The target is the head decoration protein.

Target sequence: MSSRQDFAPKLVGTTGQVTFEFLGELAVGETISTEVVTAAVYSGTDAAPSALIDGAAASSGTQVTQALTGGEEGVIYKLTCTITTSAGNTLVKTGFLAVIPDLP

Starting binder sequence: QKPPLSLEEVLETLRLMRKAQKENGGRMSEELKDRHRKQGDAILKYYGIEGDEYDEDYPFFAEVNLLLYKMYRELYAKENQ

Predicted complex (target, then binder):
Amino acid sequence: MSSRQDFAPKLVGTTGQVTFEFLGELAVGETISTEVVTAAVYSGTDAAPSALIDGAAASSGTQVTQALTGGEEGVIYKLTCTITTSAGNTLVKTGFLAVIPDLP
Amino acid sequence: QKPPLSLEEVLETLRLMRKAQKENGGRMSEELKDRHRKQGDAILKYYGIEGDEYDEDYPFFAEVNLLLYKMYRELYAKENQ
Repeated sequence: MSSRQDFAPKLVGTTGQVTFEFLGELAVGETISTEVVTAAVYSGTDAAPSALIDGAAASSGTQVTQALTGGEEGVIYKLTCTITTSAGNTLVKTGFLAVIPDLP
Repeated sequence: QKPPLSLEEVLETLRLMRKAQKENGGRMSEELKDRHRKQGDAILKYYGIEGDEYDEDYPFFAEVNLLLYKMYRELYAKENQ
């Protein structure tokens, strides 16, 4: 049912990260073989949302972690994590990330 | 129309948001989600926005994150005029 992750917001201009959890989607013994995280704009303005993605995604156990950088203030990004598994399955999770400015 | 949160209440939620970004692999903690659920409907109503957590087309937590920041700026400006 829940293919969606809930992310804490990132401050504009800082580095950050997101983590996707696949534990509930993997069978016993099934492992992550490949992982890719992509970004698109859900709301707001950013002509180059892929710039939010800072390097390659990495997997550890049942989790995928993606470093982030940049981002445009007030934009909500839809992040999509696509994995392939040791059983030949392709699984997808999405999440939404708001980018906010620092507090005055 | 009266804002649904005080400046102090908004600041506490923003503190938890920053903590989760740094300490929880960027994921919202269950404590922060529960706070967003309790506060979020009132925040959305205050800003005239339709949506809720169970609408798969509405990113409830991300929208509440932005609106909390917006509310912070409004309350801060009001108290510092």

All structures and outcomes here are computed predictions, and none has been tested by experiment.

Is it true that A20D would leave binding unaffected? No, binding is predicted to rise, and this design becomes the current lead. In the binder's first helix, Ala20 only grazes target Ala8, and the negatively charged aspartate does the same. Elsewhere, binder Arg18 loses its salt bridge to target Asp102. These contacts do not explain the gain.

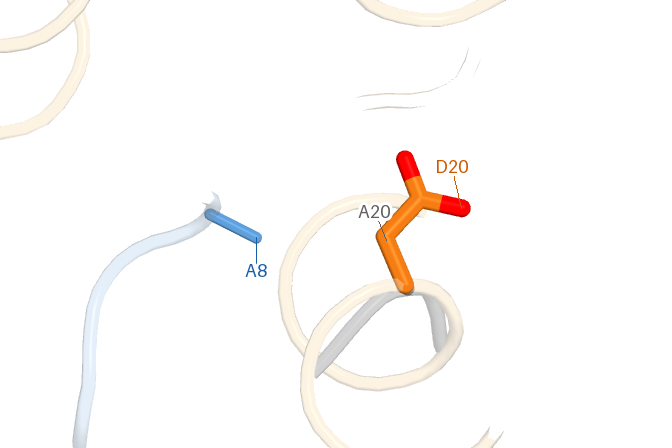
A20D beside target Ala8, with the old side chain in gray, the new one in orange and the target in blue. Throughout, dashed lines are the polar contacts of just the one model drawn; the text follows the consensus of the predictions, so the two can differ.

Q21S: keep or toss? Keep; predicted binding improves, so it joins A20D in the current lead. Gln21, in the binder's first helix, hydrogen-bonds to the target backbone at Ala8, Pro9 and Gln17, whereas serine just brushes Ala8 and Pro9. Some contacts disappear elsewhere, but binder Leu11 and Leu14 now meet target Pro104, and binder Met17 reaches target Leu103. The shorter side chain may let the helix settle differently.

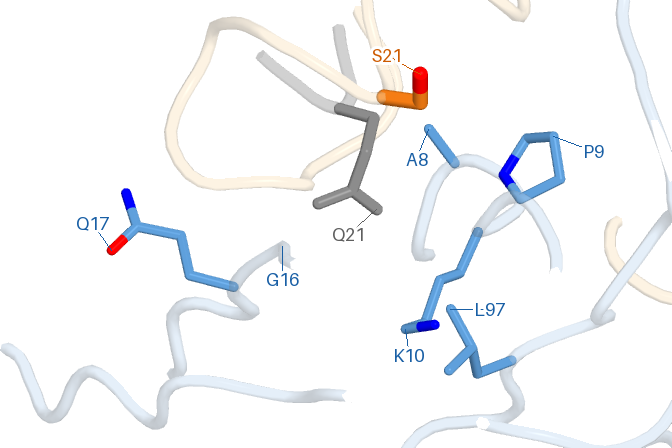
Q21S with target Ala8, Pro9, Gln17 and their neighbours.

Imagine a binder that differs from the current lead only by N65D. How would its affinity compare? It is predicted to be higher, and the mutation is carried forward. In the binder's third helix, Asn65 rests on target Pro9; aspartate keeps that contact and adds target Ala98. The first helix trades its newly gained contacts for packing of Ser21 and Lys22 against target Leu11, and binder Arg18 regains its salt bridge. The benefit could come from either the local fit or this wider shift.

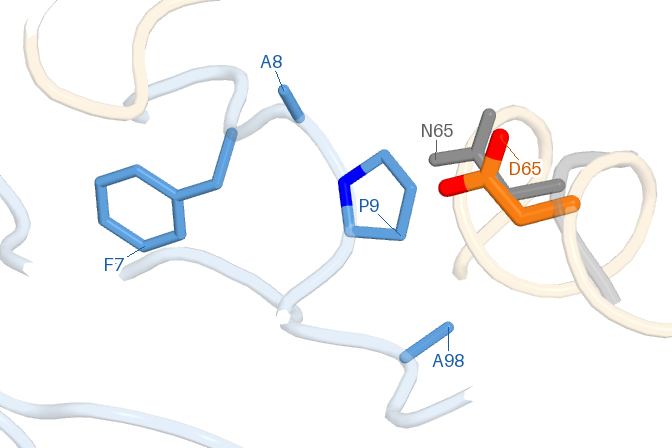
N65D with target Phe7, Ala8, Pro9 and Ala98.

Would passing over E53L mean missing a better binder? No, it is expected to bind about the same, and the current lead stands. Glu53, in the binder loop before the third helix, hardly reaches target Arg4. Leu53 hydrogen-bonds to that arginine through its backbone, which makes no direct use of the new hydrophobic side chain.

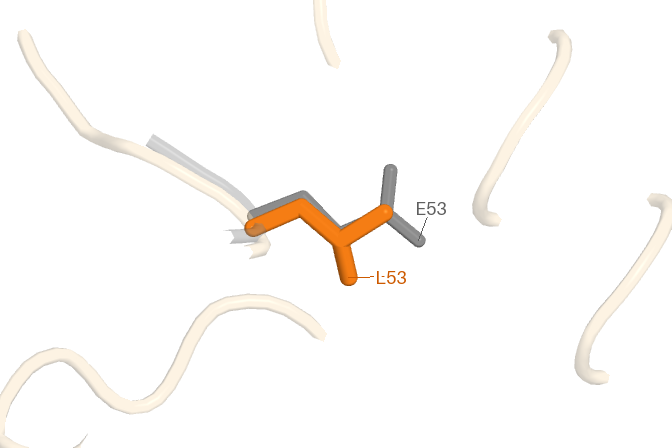
E53L, with no target residue near enough to be drawn.

Does D65Y favor binding or disfavor it? The prediction strongly disfavors it, so binder Asp65 stays. Tyrosine retains the contacts with target Pro9 and Ala98, adds target Ala8 and hydrogen-bonds to the backbone of target Phe7, while binder Ser21 leaves target Leu11. Despite the added contacts, the aromatic ring is probably too bulky for this site.

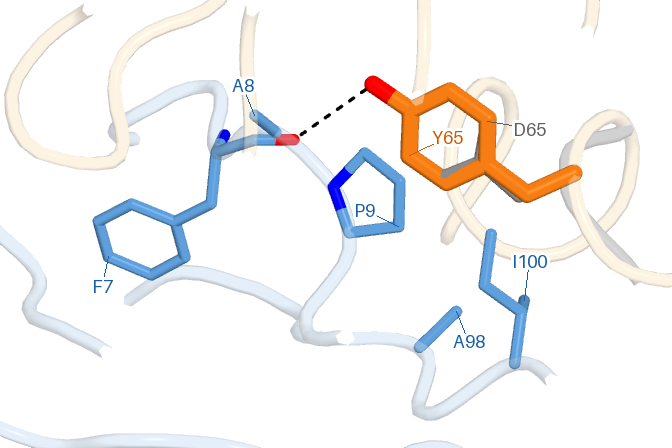
D65Y with target Phe7, Ala8, Pro9, Ala98 and Ile100.

Would E56S make the binder hold the target any differently? No, modelled binding is essentially the same, and the mutation is left out. Binder Glu56, in the loop before the third helix, skims target Ser2, Arg4 and Phe96, and serine skims only Arg4. The glutamate seems to have little to lose.

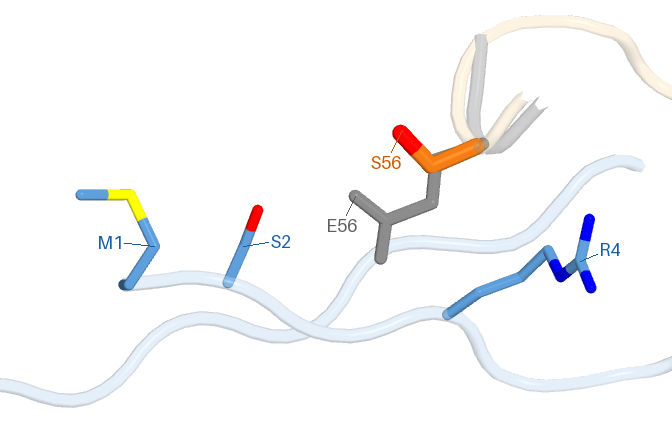
E56S with target Met1, Ser2 and Arg4.

Is it true that E63M would leave binding unaffected? Yes, essentially so in the prediction, and the current lead is unchanged. From the binder's third helix, both glutamate and methionine lie against target Ile76. Methionine is a natural partner for isoleucine, but glutamate's nonpolar stem may already provide enough contact.

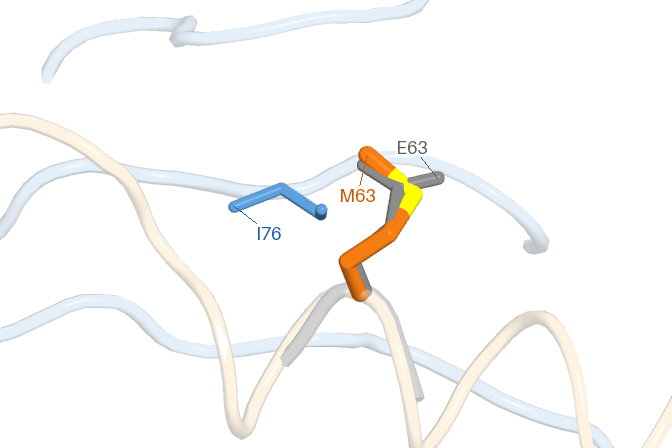
E63M beside target Ile76.

L14M: keep or toss? Either would do, since predicted binding is about the same; the current lead retains leucine. In the binder's first helix, Leu14 touches target Leu103, while the longer methionine meets target Pro104 instead. One hydrophobic contact replaces another, and the gains and losses elsewhere appear to balance.

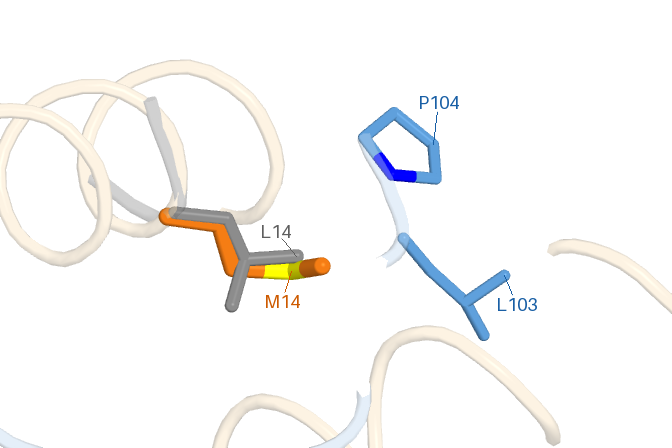
L14M with target Leu103 and Pro104.

Suppose the only change to the current lead is M28E. How would affinity compare? It is predicted to be lower, so methionine stays. Met28, in the loop between the binder's first two helices, lies across target Asp6, Phe7 and Ala8. Glutamate gains a backbone hydrogen bond with Asp6, but loses Ala8 and brings its negative charge close to that of Asp6. Repulsion and reduced hydrophobic packing are the likely costs.

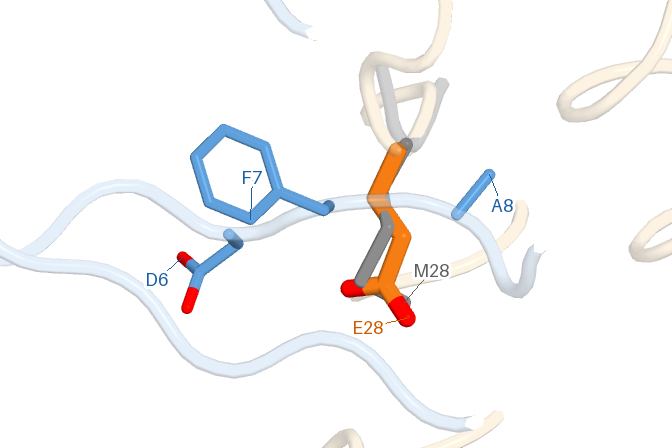
M28E with target Asp6, Phe7 and Ala8.

Would skipping R18Y mean overlooking a better binder? No, computed binding is about level, and the current lead holds. Arg18, in the binder's first helix, forms a salt bridge with target Asp102 and leans on target Leu103. Tyrosine gives up the bridge, keeps Leu103 and adds target Leu11. Either the packing compensates or the bridge contributes little.

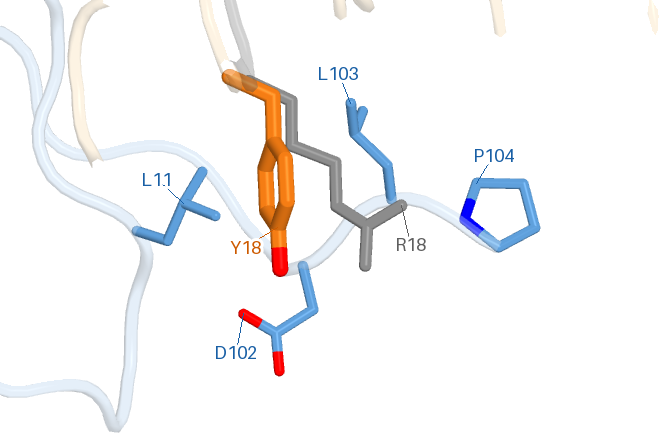
R18Y with target Leu11, Asp102, Leu103 and Pro104.

Does Y69Q favor binding or disfavor it? Neither, the prediction suggests, and tyrosine is retained. In the binder's third helix, Tyr69 covers target Pro101 and Leu103, whereas glutamine reaches only Pro101. Binder Leu14 also loses target Leu103, while the binder's loops gain hydrogen bonds. An aromatic ring appears optional here.

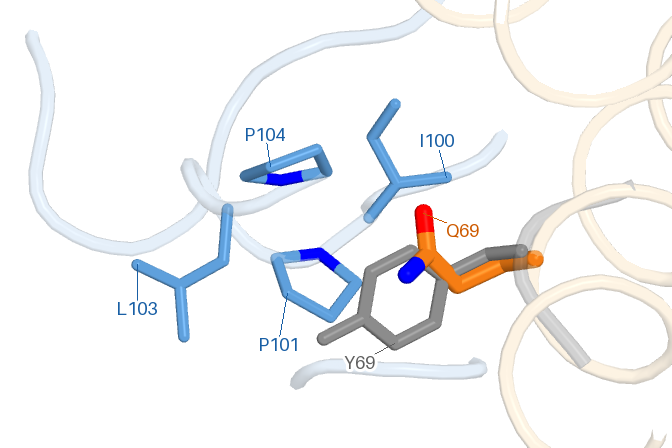
Y69Q with target Ile100, Pro101, Leu103 and Pro104.

Would a design with R18V bind any differently from the current lead? No, essentially no difference is predicted, so binder Arg18 remains. Like tyrosine, valine loses the salt bridge to target Asp102 and sits against target Leu11 and Leu103. A small hydrophobic side chain seems to serve as well as a long charged one.

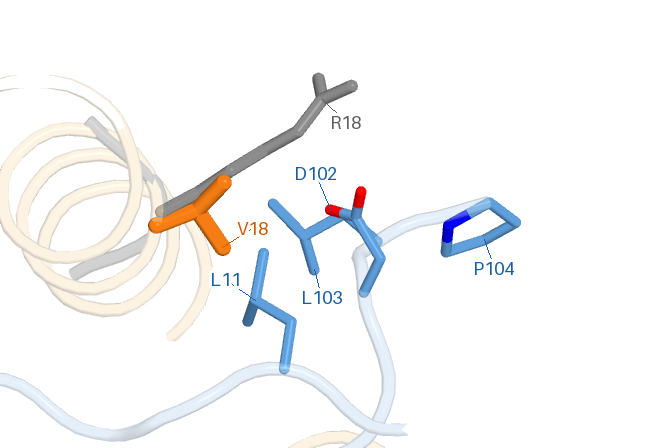
R18V with target Leu11, Asp102, Leu103 and Pro104.

Is it true that K33R would leave binding unaffected? Yes, modelled binding hardly moves, and lysine stays. In the binder's second helix, both side chains press against target Asp6 and form a salt bridge with it. The shared positive charge probably makes them interchangeable.

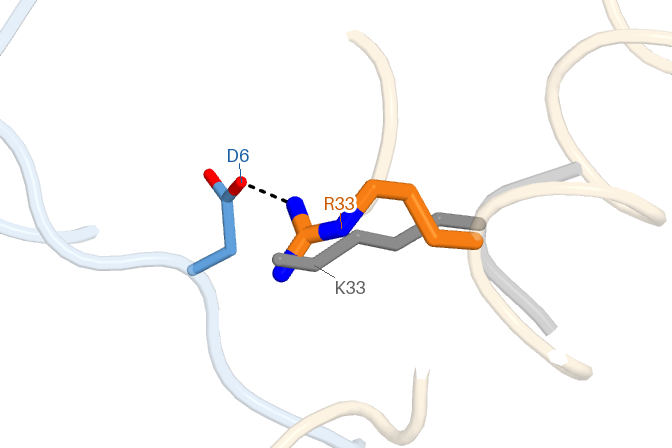
K33R beside target Asp6.

R18G: keep or toss, as far as binding goes? Either; predicted binding is roughly unchanged, and the mutation is not adopted. Removing the side chain of binder Arg18 costs both the salt bridge to target Asp102 and the contact with target Leu103, leaving a faint touch on target Leu11. Glycine offers almost no replacement packing, so the simplest reading of all three substitutions is that this side chain adds little.

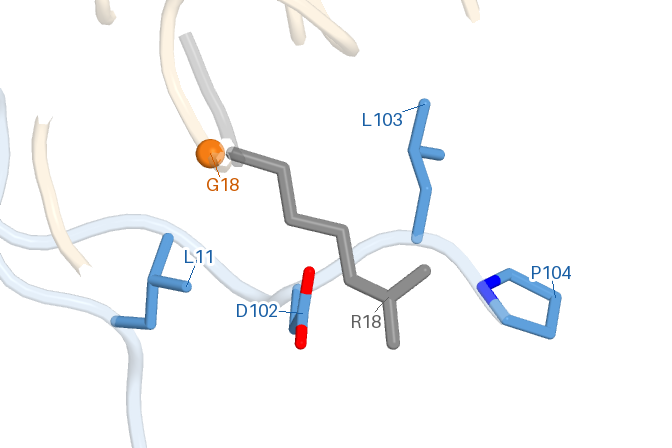
R18G with target Leu11, Asp102, Leu103 and Pro104.

Picture the current lead with A62L as its only change. How would its affinity compare? It is predicted to be far lower, so alanine stays. Ala62, in the binder's third helix, nestles against Ile76 and Phe96 on the target's strands. Leucine also reaches target Asp6, Leu97 and Ala98, but binder Met17, Lys22 and Arg27 lose their respective contacts with target Pro9, Asp102 and Thr19. Although some polar contacts form elsewhere, the larger side chain probably acts as a wedge between closely fitted surfaces.

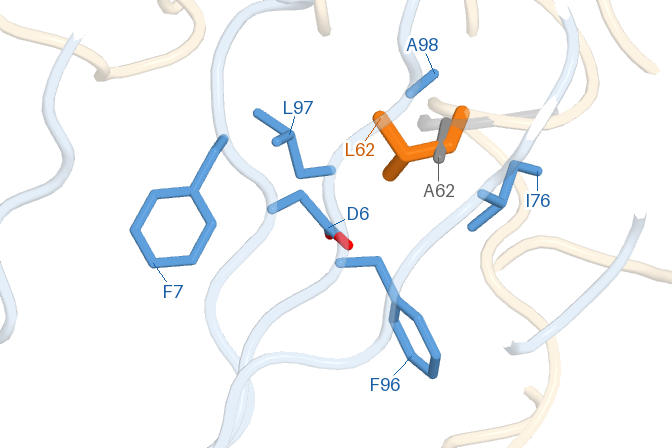
A62L with target Asp6, Phe7, Ile76, Phe96, Leu97 and Ala98.

Would leaving out D65Q mean missing a better binder? No, it is expected to bind about as well, and binder Asp65 is kept. Glutamine still rests on target Pro9 but loses target Ala98. Because this neutral residue matches aspartate, neither the negative charge nor the Ala98 contact seems essential, and the earlier advantage over asparagine has no simple explanation in the contacts.

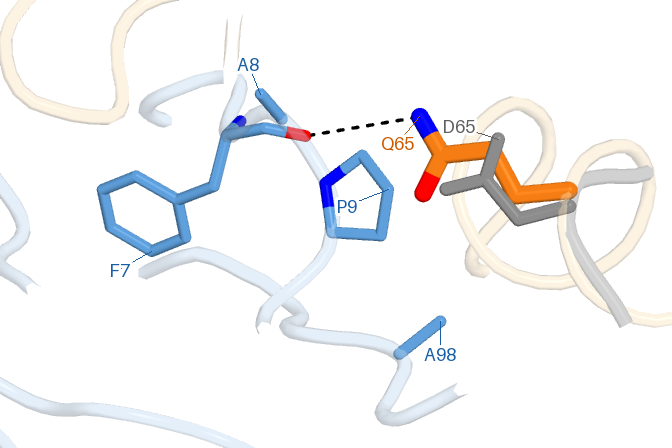
D65Q with target Phe7, Ala8, Pro9 and Ala98.

The best design overall is A20D/Q21S/N65D. It is predicted to bind far better than the starting binder, and its interface is modelled with confidence.

Final binder sequence: QKPPLSLEEVLETLRLMRKDSKENGGRMSEELKDRHRKQGDAILKYYGIEGDEYDEDYPFFAEVDLLLYKMYRELYAKENQ

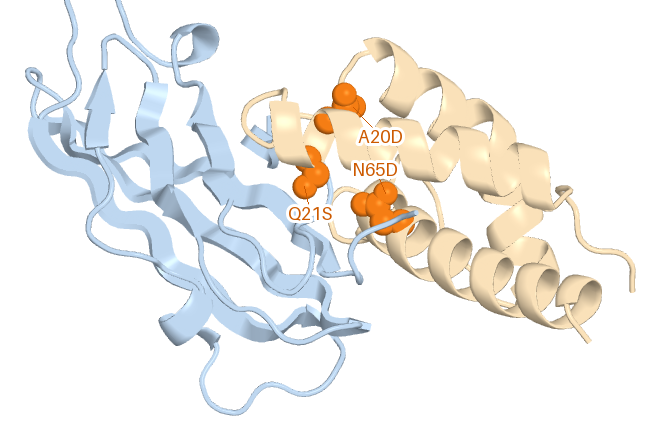
The final complex, with the target in pale blue, the binder in pale orange and the side chains of A20D/Q21S/N65D as orange spheres.

Against this target, the predictions favor a binder that fits closely to the hydrophobic surface of target Ile76, Phe96 and Ala98, using binder Pro59, Ala62 and Leu66. They also favor contact along the target loop from Asp6 to Leu11, with hydrophobic binder Met28 lying across it and a backbone hydrogen bond from binder Gly26. Lysine or arginine at binder position 33 pairs with target Asp6. The roles of binder Gly26, Pro59 and Leu66 are inferred from contacts alone.

On the binder, the favored choices are a small residue at 62, aspartate or glutamine at 65, serine over glutamine at 21 and, for unclear reasons, aspartate at 20. Positions 14, 18 and 69, facing the target's C-terminal tail, tolerate the single mutations tried, as do 53, 56 and 63. The predictions argue against bulk, such as leucine at 62 or tyrosine at 65, and against a negative charge at 28 beside target Asp6.